Fitting an antibody to a Chroococcidiopsis zinc finger protein

How does an antibody grip a surface where charged, polar and oily side chains sit side by side? Covering oily groups is favorable, but polar groups stripped of water need new partners. That is the problem posed by the helices and loops of this site on a zinc finger Ogr/Delta-type domain-containing protein from Chroococcidiopsis.

Target sequence: MKQLFSSMTCCPYCGSPITLASAENIYGRKGFGRVWICTKYPDCDAYVGAHQNGSPKGSLANRQLREWRQAAHAAFDPVWQSGKMTRNAAYKWLSQQLGISKSQTHIAMFDLDRCRAVVELMQSYEKNEL

Starting antibody Fv: VH: QVQLQESGPGLVKPSETLSLTCTVSGFSIRDSAWHWVRQAPGKGLEWLGVIYGDGEADYNTPFTSRLTISVDTSKNQFSLKLSSVTAADTAVYYCARPGLFGFDHWGQGTLVTVSS VL: EIVLTQSPDFQSVTPKEKVTITCRASQSVFGMLHWYQQKPDQSPKLLIKHASKSASGIPSRFSGSGSGTDFTLTINSLEAEDAATYYCQQTYGDPDTFGQGTKLEIK

The predicted pose of the binder on its target:
Amino acid sequence: MKQLFSSMTCCPYCGSPITLASAENIYGRKGFGRVWICTKYPDCDAYVGAHQNGSPKGSLANRQLREWRQAAHAAFDPVWQSGKMTRNAAYKWLSQQLGISKSQTHIAMFDLDRCRAVVELMQSYEKNEL
Amino acid sequence: QVQLQESGPGLVKPSETLSLTCTVSGFSIRDSAWHWVRQAPGKGLEWLGVIYGDGEADYNTPFTSRLTISVDTSKNQFSLKLSSVTAADTAVYYCARPGLFGFDHWGQGTLVTVSS
Amino acid sequence: EIVLTQSPDFQSVTPKEKVTITCRASQSVFGMLHWYQQKPDQSPKLLIKHASKSASGIPSRFSGSGSGTDFTLTINSLEAEDAATYYCQQTYGDPDTFGQGTKLEIK
């Protein structure tokens, strides 16, 4: 968490400053917590959710990357949500399958290519076996 | 068709460094984790460590001070160096790749004898 | 470290008999337990993955069962070619670990 925060000083898409703001700025209503967001939003649509303590949940992402991260989570999360293994064990398994070290295996930090790799991996994996 | 092949010297003197290379064909080394496992004569299998395509490695605890695993993506190879060897390091050394579950591809193994 | 204890250490068996080999983990590994067959002077061969799934090309006489801490490999009608050493492996915890092995010999 701290390393994610320390590496996010400006927007990776446009170079503008980023700031912590209410998610109301995106969803138009309260109850969704806070986000780290590009100060050029909505012209630059990059943001990422924040934890209660203000630390970022991942790296800033534009809409395309956010949609791919959501698809990767939808494909992968049932591995550990089903109770078949713990979240830590599931991410160890994912790390091994992708060739990405455990410290770098964090879907909230993945780029487009890594998110696609998750979806493709899980397509080859039969859910009934979990 | 993924294939793994170990190579390196079969004889290493005590106190020196054992060095082995695993050549991978049929799969990009960047896209998987890669393991080293050894087996002393007449003994069981011992996991040594893993390297990821991004170059980060994890080592079994007894080996953390002596073992280095590295990857060379341009040659599609990963390597093992074990320093300060003794006769206890005499073993067949295997490289292996994890499938969805378990290690589904293994090299042939190469015997390394530590002897003066 | 998760210790895997196999039983028995060795067994002399007659063809066509049913053979069971057990593997006990020192803590739950869920279903992340795999079985290998190793013949003399050969690499280990993945036999059963994820407790109970046959690896590709494995004869149907081999089956696996169990979850958590207690696992069994069964050979329902032993053939002479099944003389080998069998290892269990867990990949749930760090480090990955193997059982000590079970050697089967044919009478």
């Amino acid at each position: 968490m701290k390393q994610l925060f320390s590496s996010m000083t400006c927007c990776p898409y446009c170079g503008s400053p980023i700031t912590l703001a209410s998610a109301e700025n995106i969803y138009g209503r309260k109850g969704f917590g806070r986000v780290w967001i590009c100060t050029k939003y909505p012209d630059c649509d990059a943001y990422v959710g924040a934890h209660q303590n203000g630390s970022p949940k991942g790296s800033l992402a534009n809409r395309q990357l956010r949609e791919w991260r959501q698809a990767a989570h939808a494909a992968f999360d049932p591995v550990w949500q089903s109770g078949k293994m713990t979240r830590n064990a599931a991410y160890k398994w994912l790390s091994q399958q992708l060739g990405i070290s455990k410290s770098q295996t964090h879907i909230a930090m993945f780029d487009l290519d890594r998110c696609r790799a998750v979806v493709e991996l899980m397509q080859s994996y039969e859910k009934n076996e979990l | 068709q993924v294939q793994l092949q170990e190579s390196g010297p079969g004889l290493v003197k005590p106190s020196e460094t054992l060095s082995l290379t695993c050549t991978v064909s049929g799969f990009s080394i960047r896209d998987s984790a890669w393991h080293w496992v050894r087996q002393a004569p007449g003994k069981g299998l011992e996991w040594l460590g893993v390297i990821y395509g991004d170059g980060e490695a994890d080592y079994n605890t007894p080996f953390t001070s002596r073992l280095t695993i590295s990857v060379d993506t341009s040659k599609n190879q990963f390597s093992l160096k074990l320093s300060s060897v003794t006769a206890a390091d005499t073993a067949v050394y295997y490289c292996a790749r994890p499938g969805l579950f378990g290690f589904d591809h293994w090299g042939q193994g190469t015997l390394v004898t530590v002897s003066s | 470290e998760i210790v895997l204890t196999q039983s028995p250490d060795f067994q002399s068996v007659t063809p066509k008999e049913k053979v069971t080999i057990t593997c006990r983990a020192s803590q739950s590994v869920f279903g992340m337990l795999h079985w290998y067959q190793q013949k003399p002077d050969q690499s280990p061969k993945l036999l059963i993955k994820h407790a109970s799934k046959s690896a590709s090309g494995i004869p149907s006489r081999f089956s696996g069962s169990g979850s958590g801490t207690d696992f069994t490999l069964t050979i329902n009608s032993l053939e002479a070619e099944d003389a080998a050493t069998y290892y269990c492996q867990q990949t749930y915890g760090d480090p990955d670990t193997f059982g000590q092995g079970t050697k089967l010999e044919i009478k």

All structures here are modelled, and all binding effects are predicted from them rather than measured. Numbering is sequential along each chain. Antibody residues are marked heavy or light, and unmarked residues belong to the target. Each trial is compared with the template, the best design so far.

Trial 1. What happens with heavy R30S in CDR-H1 and heavy D54E in CDR-H2? Prediction: binding is impaired, and the template stays. Heavy Arg30 only grazes Leu98 and Gly99, while heavy Asp54 hydrogen-bonds to the backbone and side chain of Ser101. The variant has no reliable modelled pose, so contacts cannot show which swap is responsible.

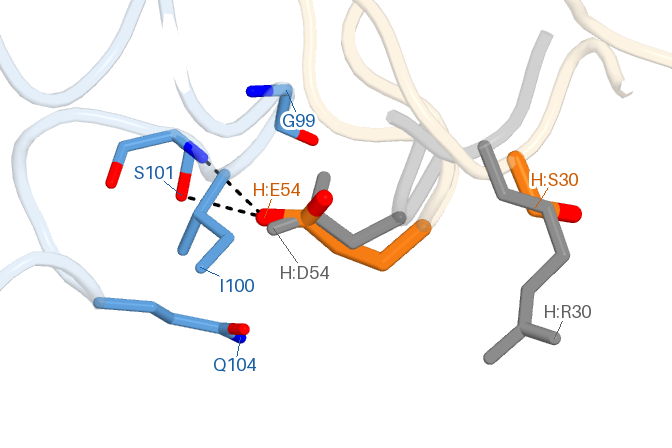
Heavy R30S and D54E are shown with target Gly99, Ile100, Ser101 and Gln104, with old side chains gray, new ones orange and the target blue. The close-ups each come from a single predicted structure, whose polar contacts are dashed; the text follows the consensus of the predictions, so the two can differ.

Trial 2. How does heavy L100Y fare in CDR-H3? Prediction: the modelled interaction gets stronger, making this the template. Heavy Leu100 rests against Tyr125 and makes a backbone hydrogen bond to Trp93. Tyrosine keeps both contacts, reaches Leu121 and Glu129, and hydrogen-bonds to Ser124. Light Lys53 also gains a salt bridge with Glu129. A broad ring with a polar tip probably suits this partly oily, partly polar helix face.

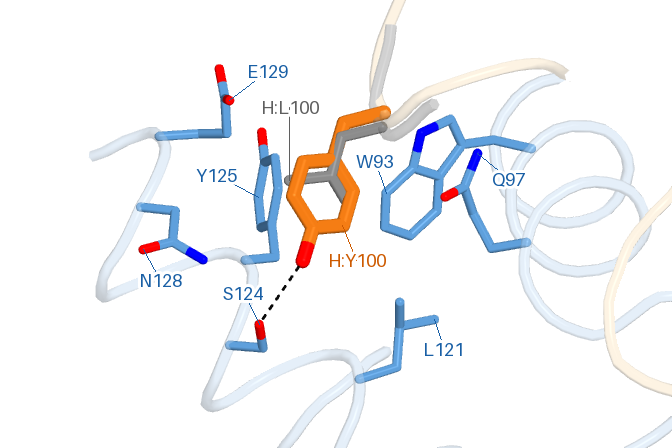
Heavy L100Y is shown with target Trp93, Leu121, Ser124, Tyr125 and Glu129.

Trial 3. What about light F30Y in CDR-L1 with light G93D in CDR-L3? Prediction: a gain, and both swaps carry forward. Light Phe30 skims Gly83, Lys84 and Thr86, whereas tyrosine settles against Lys84, Met85 and Thr86. Light Asp93 loses glycine's backbone hydrogen bond to Lys92, and light Tyr92 gains a hydrogen bond to Thr86. Closer packing on this target loop may explain the gain, but neither swap is tested alone.

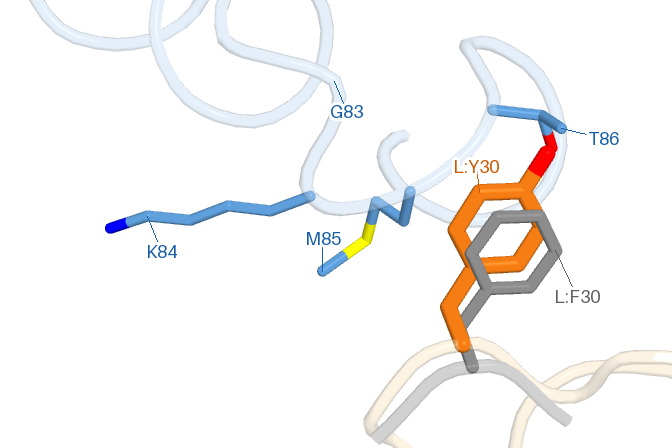
Light F30Y appears beside target Gly83, Lys84, Met85 and Thr86.

Trial 4. What does heavy Y52N do in CDR-H2? Prediction: a large loss, so the swap is dropped. Heavy Tyr52 lies across Ser95, Gly99, Ile100 and Ser101 and hydrogen-bonds to Gln96. The model cannot place the variant with confidence, but asparagine is probably too small to replace that ring.

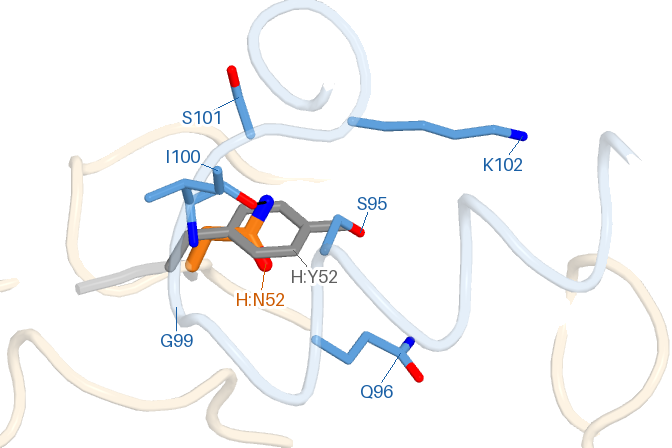
Heavy Y52N is drawn with target Ser95, Gln96, Gly99, Ile100 and Ser101.

Trial 5. What if heavy D54E is paired with heavy P98V in CDR-H3? Prediction: affinity is about unchanged, and the template stays. Heavy Glu54 trades aspartate's Ser101 contacts for a salt bridge with Arg114, while heavy Val98, like proline, just brushes Gln96. Hydrogen bonds to Gln96, Ser103 and Ser124 disappear elsewhere. The new charge pair may offset these losses.

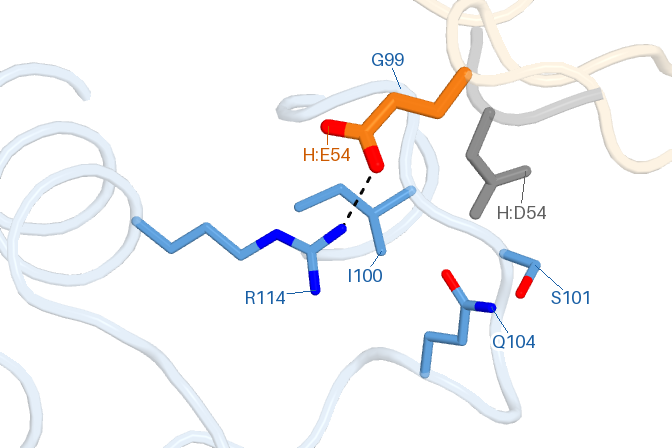
Heavy D54E is shown with target Gly99, Ile100, Ser101 and Arg114.

Trial 6. Where do heavy D31F in CDR-H1 and heavy Y100Q lead? Prediction: affinity decreases, and neither is kept. Heavy position 31 stays in marginal contact with Gln97, Leu98 and Gly99. Heavy Gln100 retains Trp93 and Tyr125 and adds hydrogen bonds to Gln97 and Asn128, but gives up Leu121, Ser124 and Glu129. The salt bridge from light Lys49 to Glu129 also goes. Losing the ring is a plausible cause, though heavy Phe31 may contribute.

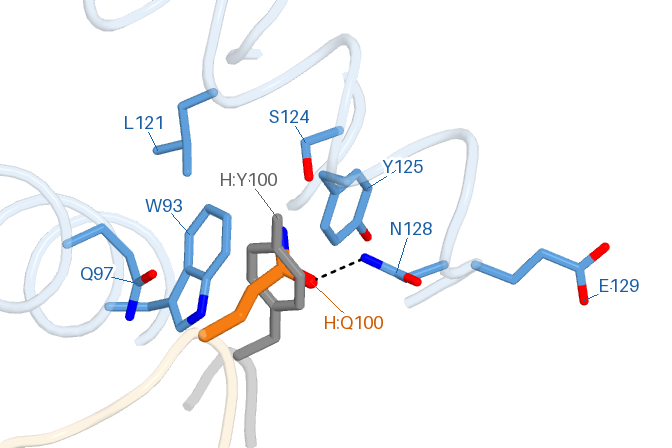
Heavy Y100Q appears with target Gln97, Leu121, Ser124, Tyr125, Asn128 and Glu129.

Trial 7. How does heavy V50T in CDR-H2 compare? Prediction: little difference, so the template stands. Valine and threonine are similar in shape, and both only graze Gln96, which probably leaves the added hydroxyl little to do.

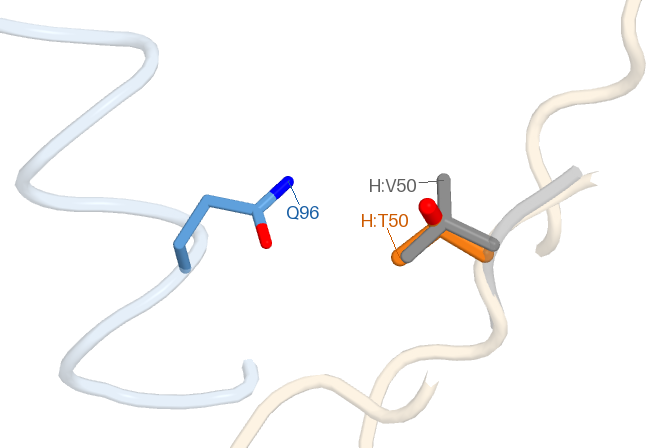
Heavy V50T is shown beside target Gln96.

Trial 8. What follows from heavy S32D in CDR-H1 with heavy G99S in CDR-H3? Prediction: the design is far less likely to bind, by the model, and is set aside. Heavy Asp32, like serine, skims the stretch around Leu98, and heavy Ser99 keeps the backbone hydrogen bond to Gln97. Heavy Asp54 loses its backbone bond to target Gly99. These modest contact changes do not readily explain so large a loss.

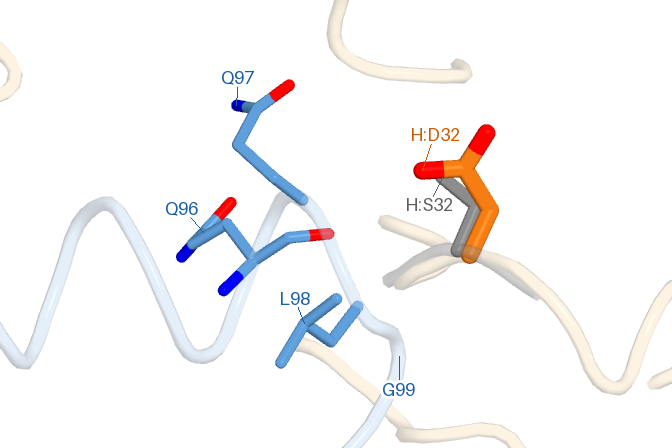
Heavy S32D is drawn with target Gln96, Gln97, Leu98 and Gly99.

Trial 9. And heavy A33F with heavy H35Q, both in CDR-H1? Prediction: the modelled interaction gets much weaker, and the template stays. Heavy Ala33 sits against Gln96 and bonds to it backbone to backbone, while heavy His35 hydrogen-bonds to the same residue. No dependable pose emerges for the variant. Phenylalanine may crowd this close approach, or glutamine may fail to replace histidine's bond.

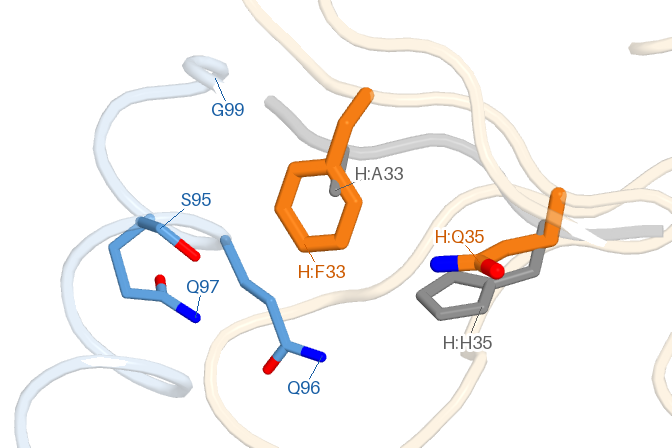
Heavy A33F and H35Q are shown with target Ser95, Gln96, Gln97 and Gly99.

Trial 10. What does heavy P98V do alone? Prediction: binding is about the same, and proline stays. Valine packs more closely on Gln96, but heavy Tyr52 loses its hydrogen bond to Gln96, and heavy Tyr100 its bond to Ser124. Either the changes cancel or those bonds may count for little.

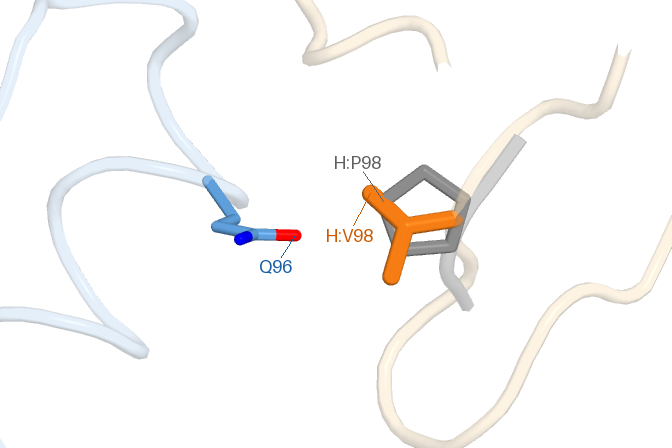
Heavy P98V appears next to target Gln96.

Trial 11. How about heavy S32G with heavy Y100L? Prediction: a loss, so both are discarded. Heavy Gly32 retains only a glancing contact with target Gly99. Heavy Leu100 keeps the Trp93 bond and meets Asn128, but leaves Leu121, Ser124, Tyr125 and Glu129. Backbone bonds from heavy Ala33 and heavy Asp54 vanish, as does the light Lys49 salt bridge. This fits the preference for tyrosine in trial 2, though glycine may also loosen CDR-H1.

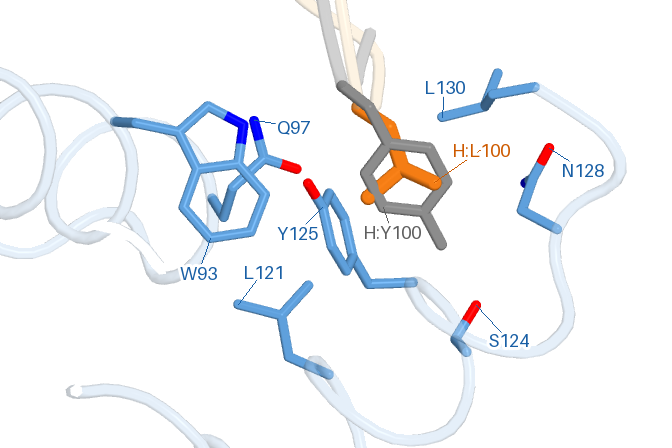
Heavy Y100L is shown with target Trp93, Leu121, Ser124, Tyr125 and Asn128.

Trial 12. What comes of heavy E56Q in CDR-H2 and light D96N in CDR-L3? Prediction: affinity decreases, and the acids stay. Heavy Gln56 still rests on Ser101 but lacks glutamate's hydrogen bonds to Ser101 and Ser103. Light Asn96 hardly reaches Lys92, where aspartate forms a salt bridge. Either loss could account for the result.

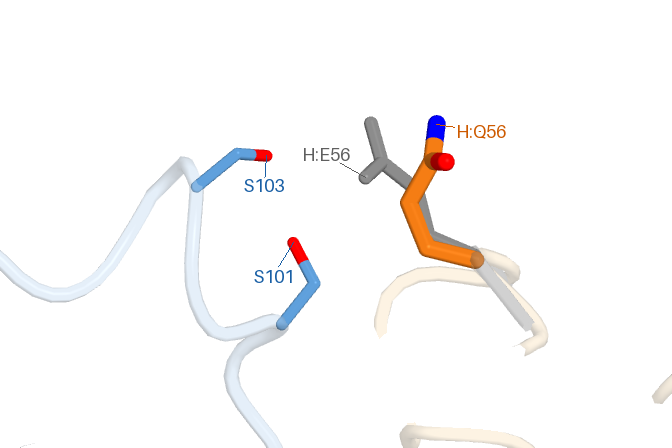
Heavy E56Q is drawn with target Ser101 and Ser103.

Trial 13. What does heavy D54E do alone? Prediction: no appreciable change, so aspartate stays. The longer acid reaches Arg114 and keeps the bond to the Ser101 backbone, but loses the one to its side chain, along with a few contacts elsewhere. This tolerance points toward heavy R30S as the trouble in trial 1, although the template has since changed.

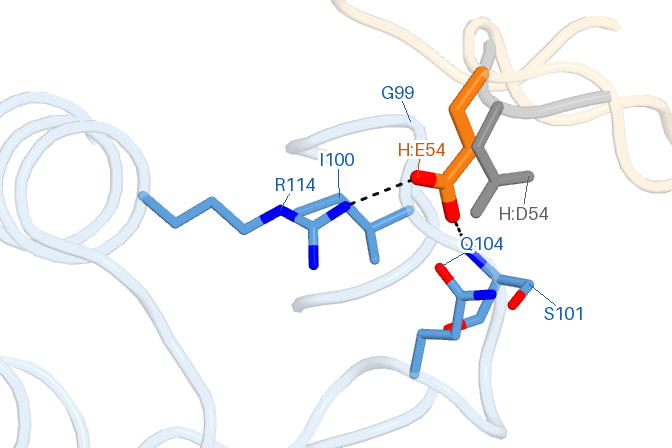
Heavy D54E appears with target Ile100, Ser101, Gln104 and Arg114.

Trial 14. What happens with heavy E56W and light D96R? Prediction: binding is severely impaired, and neither is kept. In the template, heavy Glu56 bonds to Ser101 and Ser103, and light Asp96 pairs with Lys92. The variant's pose is too uncertain to read. Arginine would plausibly repel Lys92, and bulky tryptophan cannot accept hydrogen bonds as glutamate does.

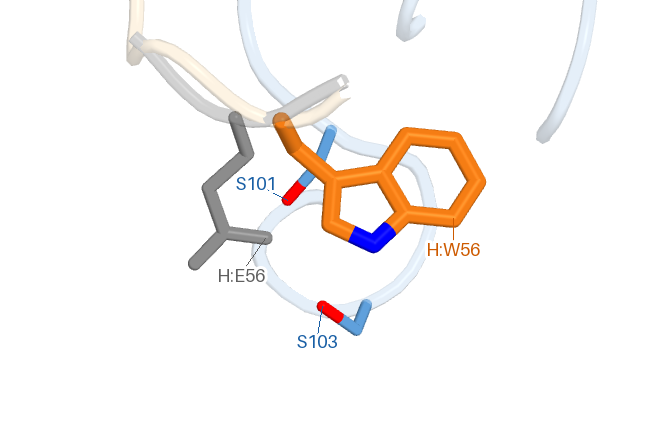
Heavy E56W is shown with target Ser101 and Ser103.

Trial 15. How do heavy D31K in CDR-H1 and light M32L in CDR-L1 fare? Prediction: affinity increases, and both join the template. Heavy Lys31 brushes Gln97, Leu98 and Gly99 just as aspartate does, and light Leu32 takes methionine's place against Met85. Heavy Tyr52 loses its hydrogen bond to Gln96. The contacts do not explain the gain, and neither swap can claim it alone.

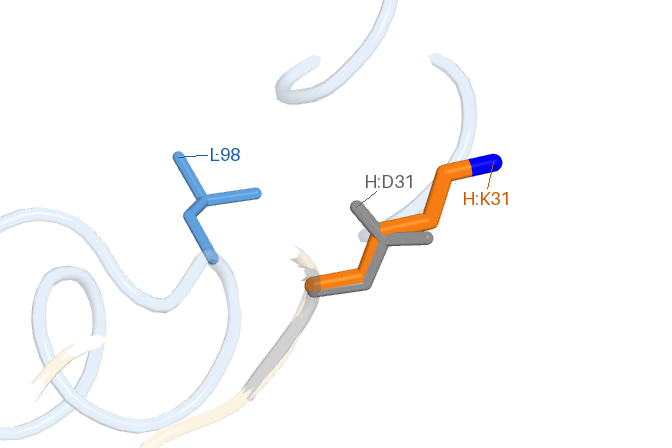
Heavy D31K is drawn beside target Leu98.

The best design comes from trial 15 and carries heavy D31K and L100Y with light F30Y, M32L and G93D. By the model, it is far more likely to bind than the starting antibody.

Final sequence: VH: QVQLQESGPGLVKPSETLSLTCTVSGFSIRKSAWHWVRQAPGKGLEWLGVIYGDGEADYNTPFTSRLTISVDTSKNQFSLKLSSVTAADTAVYYCARPGYFGFDHWGQGTLVTVSS VL: EIVLTQSPDFQSVTPKEKVTITCRASQSVYGLLHWYQQKPDQSPKLLIKHASKSASGIPSRFSGSGSGTDFTLTINSLEAEDAATYYCQQTYDDPDTFGQGTKLEIK

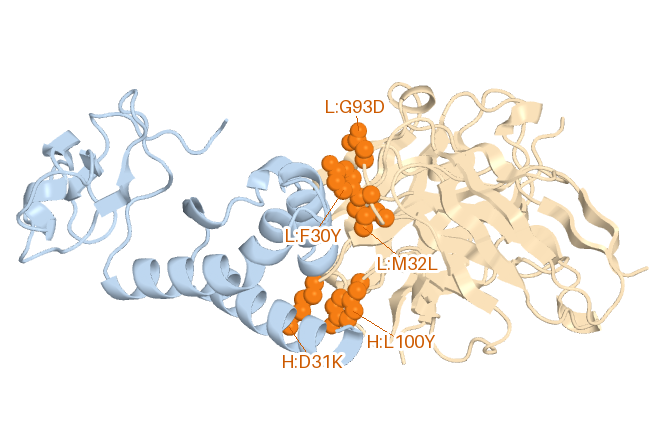
The final complex shows the target in pale blue and the antibody in pale orange, with side chains that differ from the start as orange spheres.

So what does this target want from a binder? The predictions favor tyrosine at heavy 100, against the Tyr125 helix, and at heavy 52, across Ser95 and the Gly99 to Ser101 loop. Around Gln96 and Gln97, they favor keeping small heavy Ser32, heavy Ala33 and heavy Gly99, with heavy His35 as a hydrogen-bond partner. The favored design meets Lys92 and Lys102 with aspartates at light 94, light 96 and heavy 58, and keeps acids at heavy 54 and heavy 56, with either length tolerated at heavy 54. Light Tyr30 and light Leu32 cover the Met85 loop, though each arrives with a second swap.

The predictions argue against shrinking either of those heavy-chain tyrosines. On the evidence of paired swaps, they also disfavor adding bulk near Gln96 and Gln97, and replacing the acids at heavy 56 and light 96, especially with large or positively charged side chains.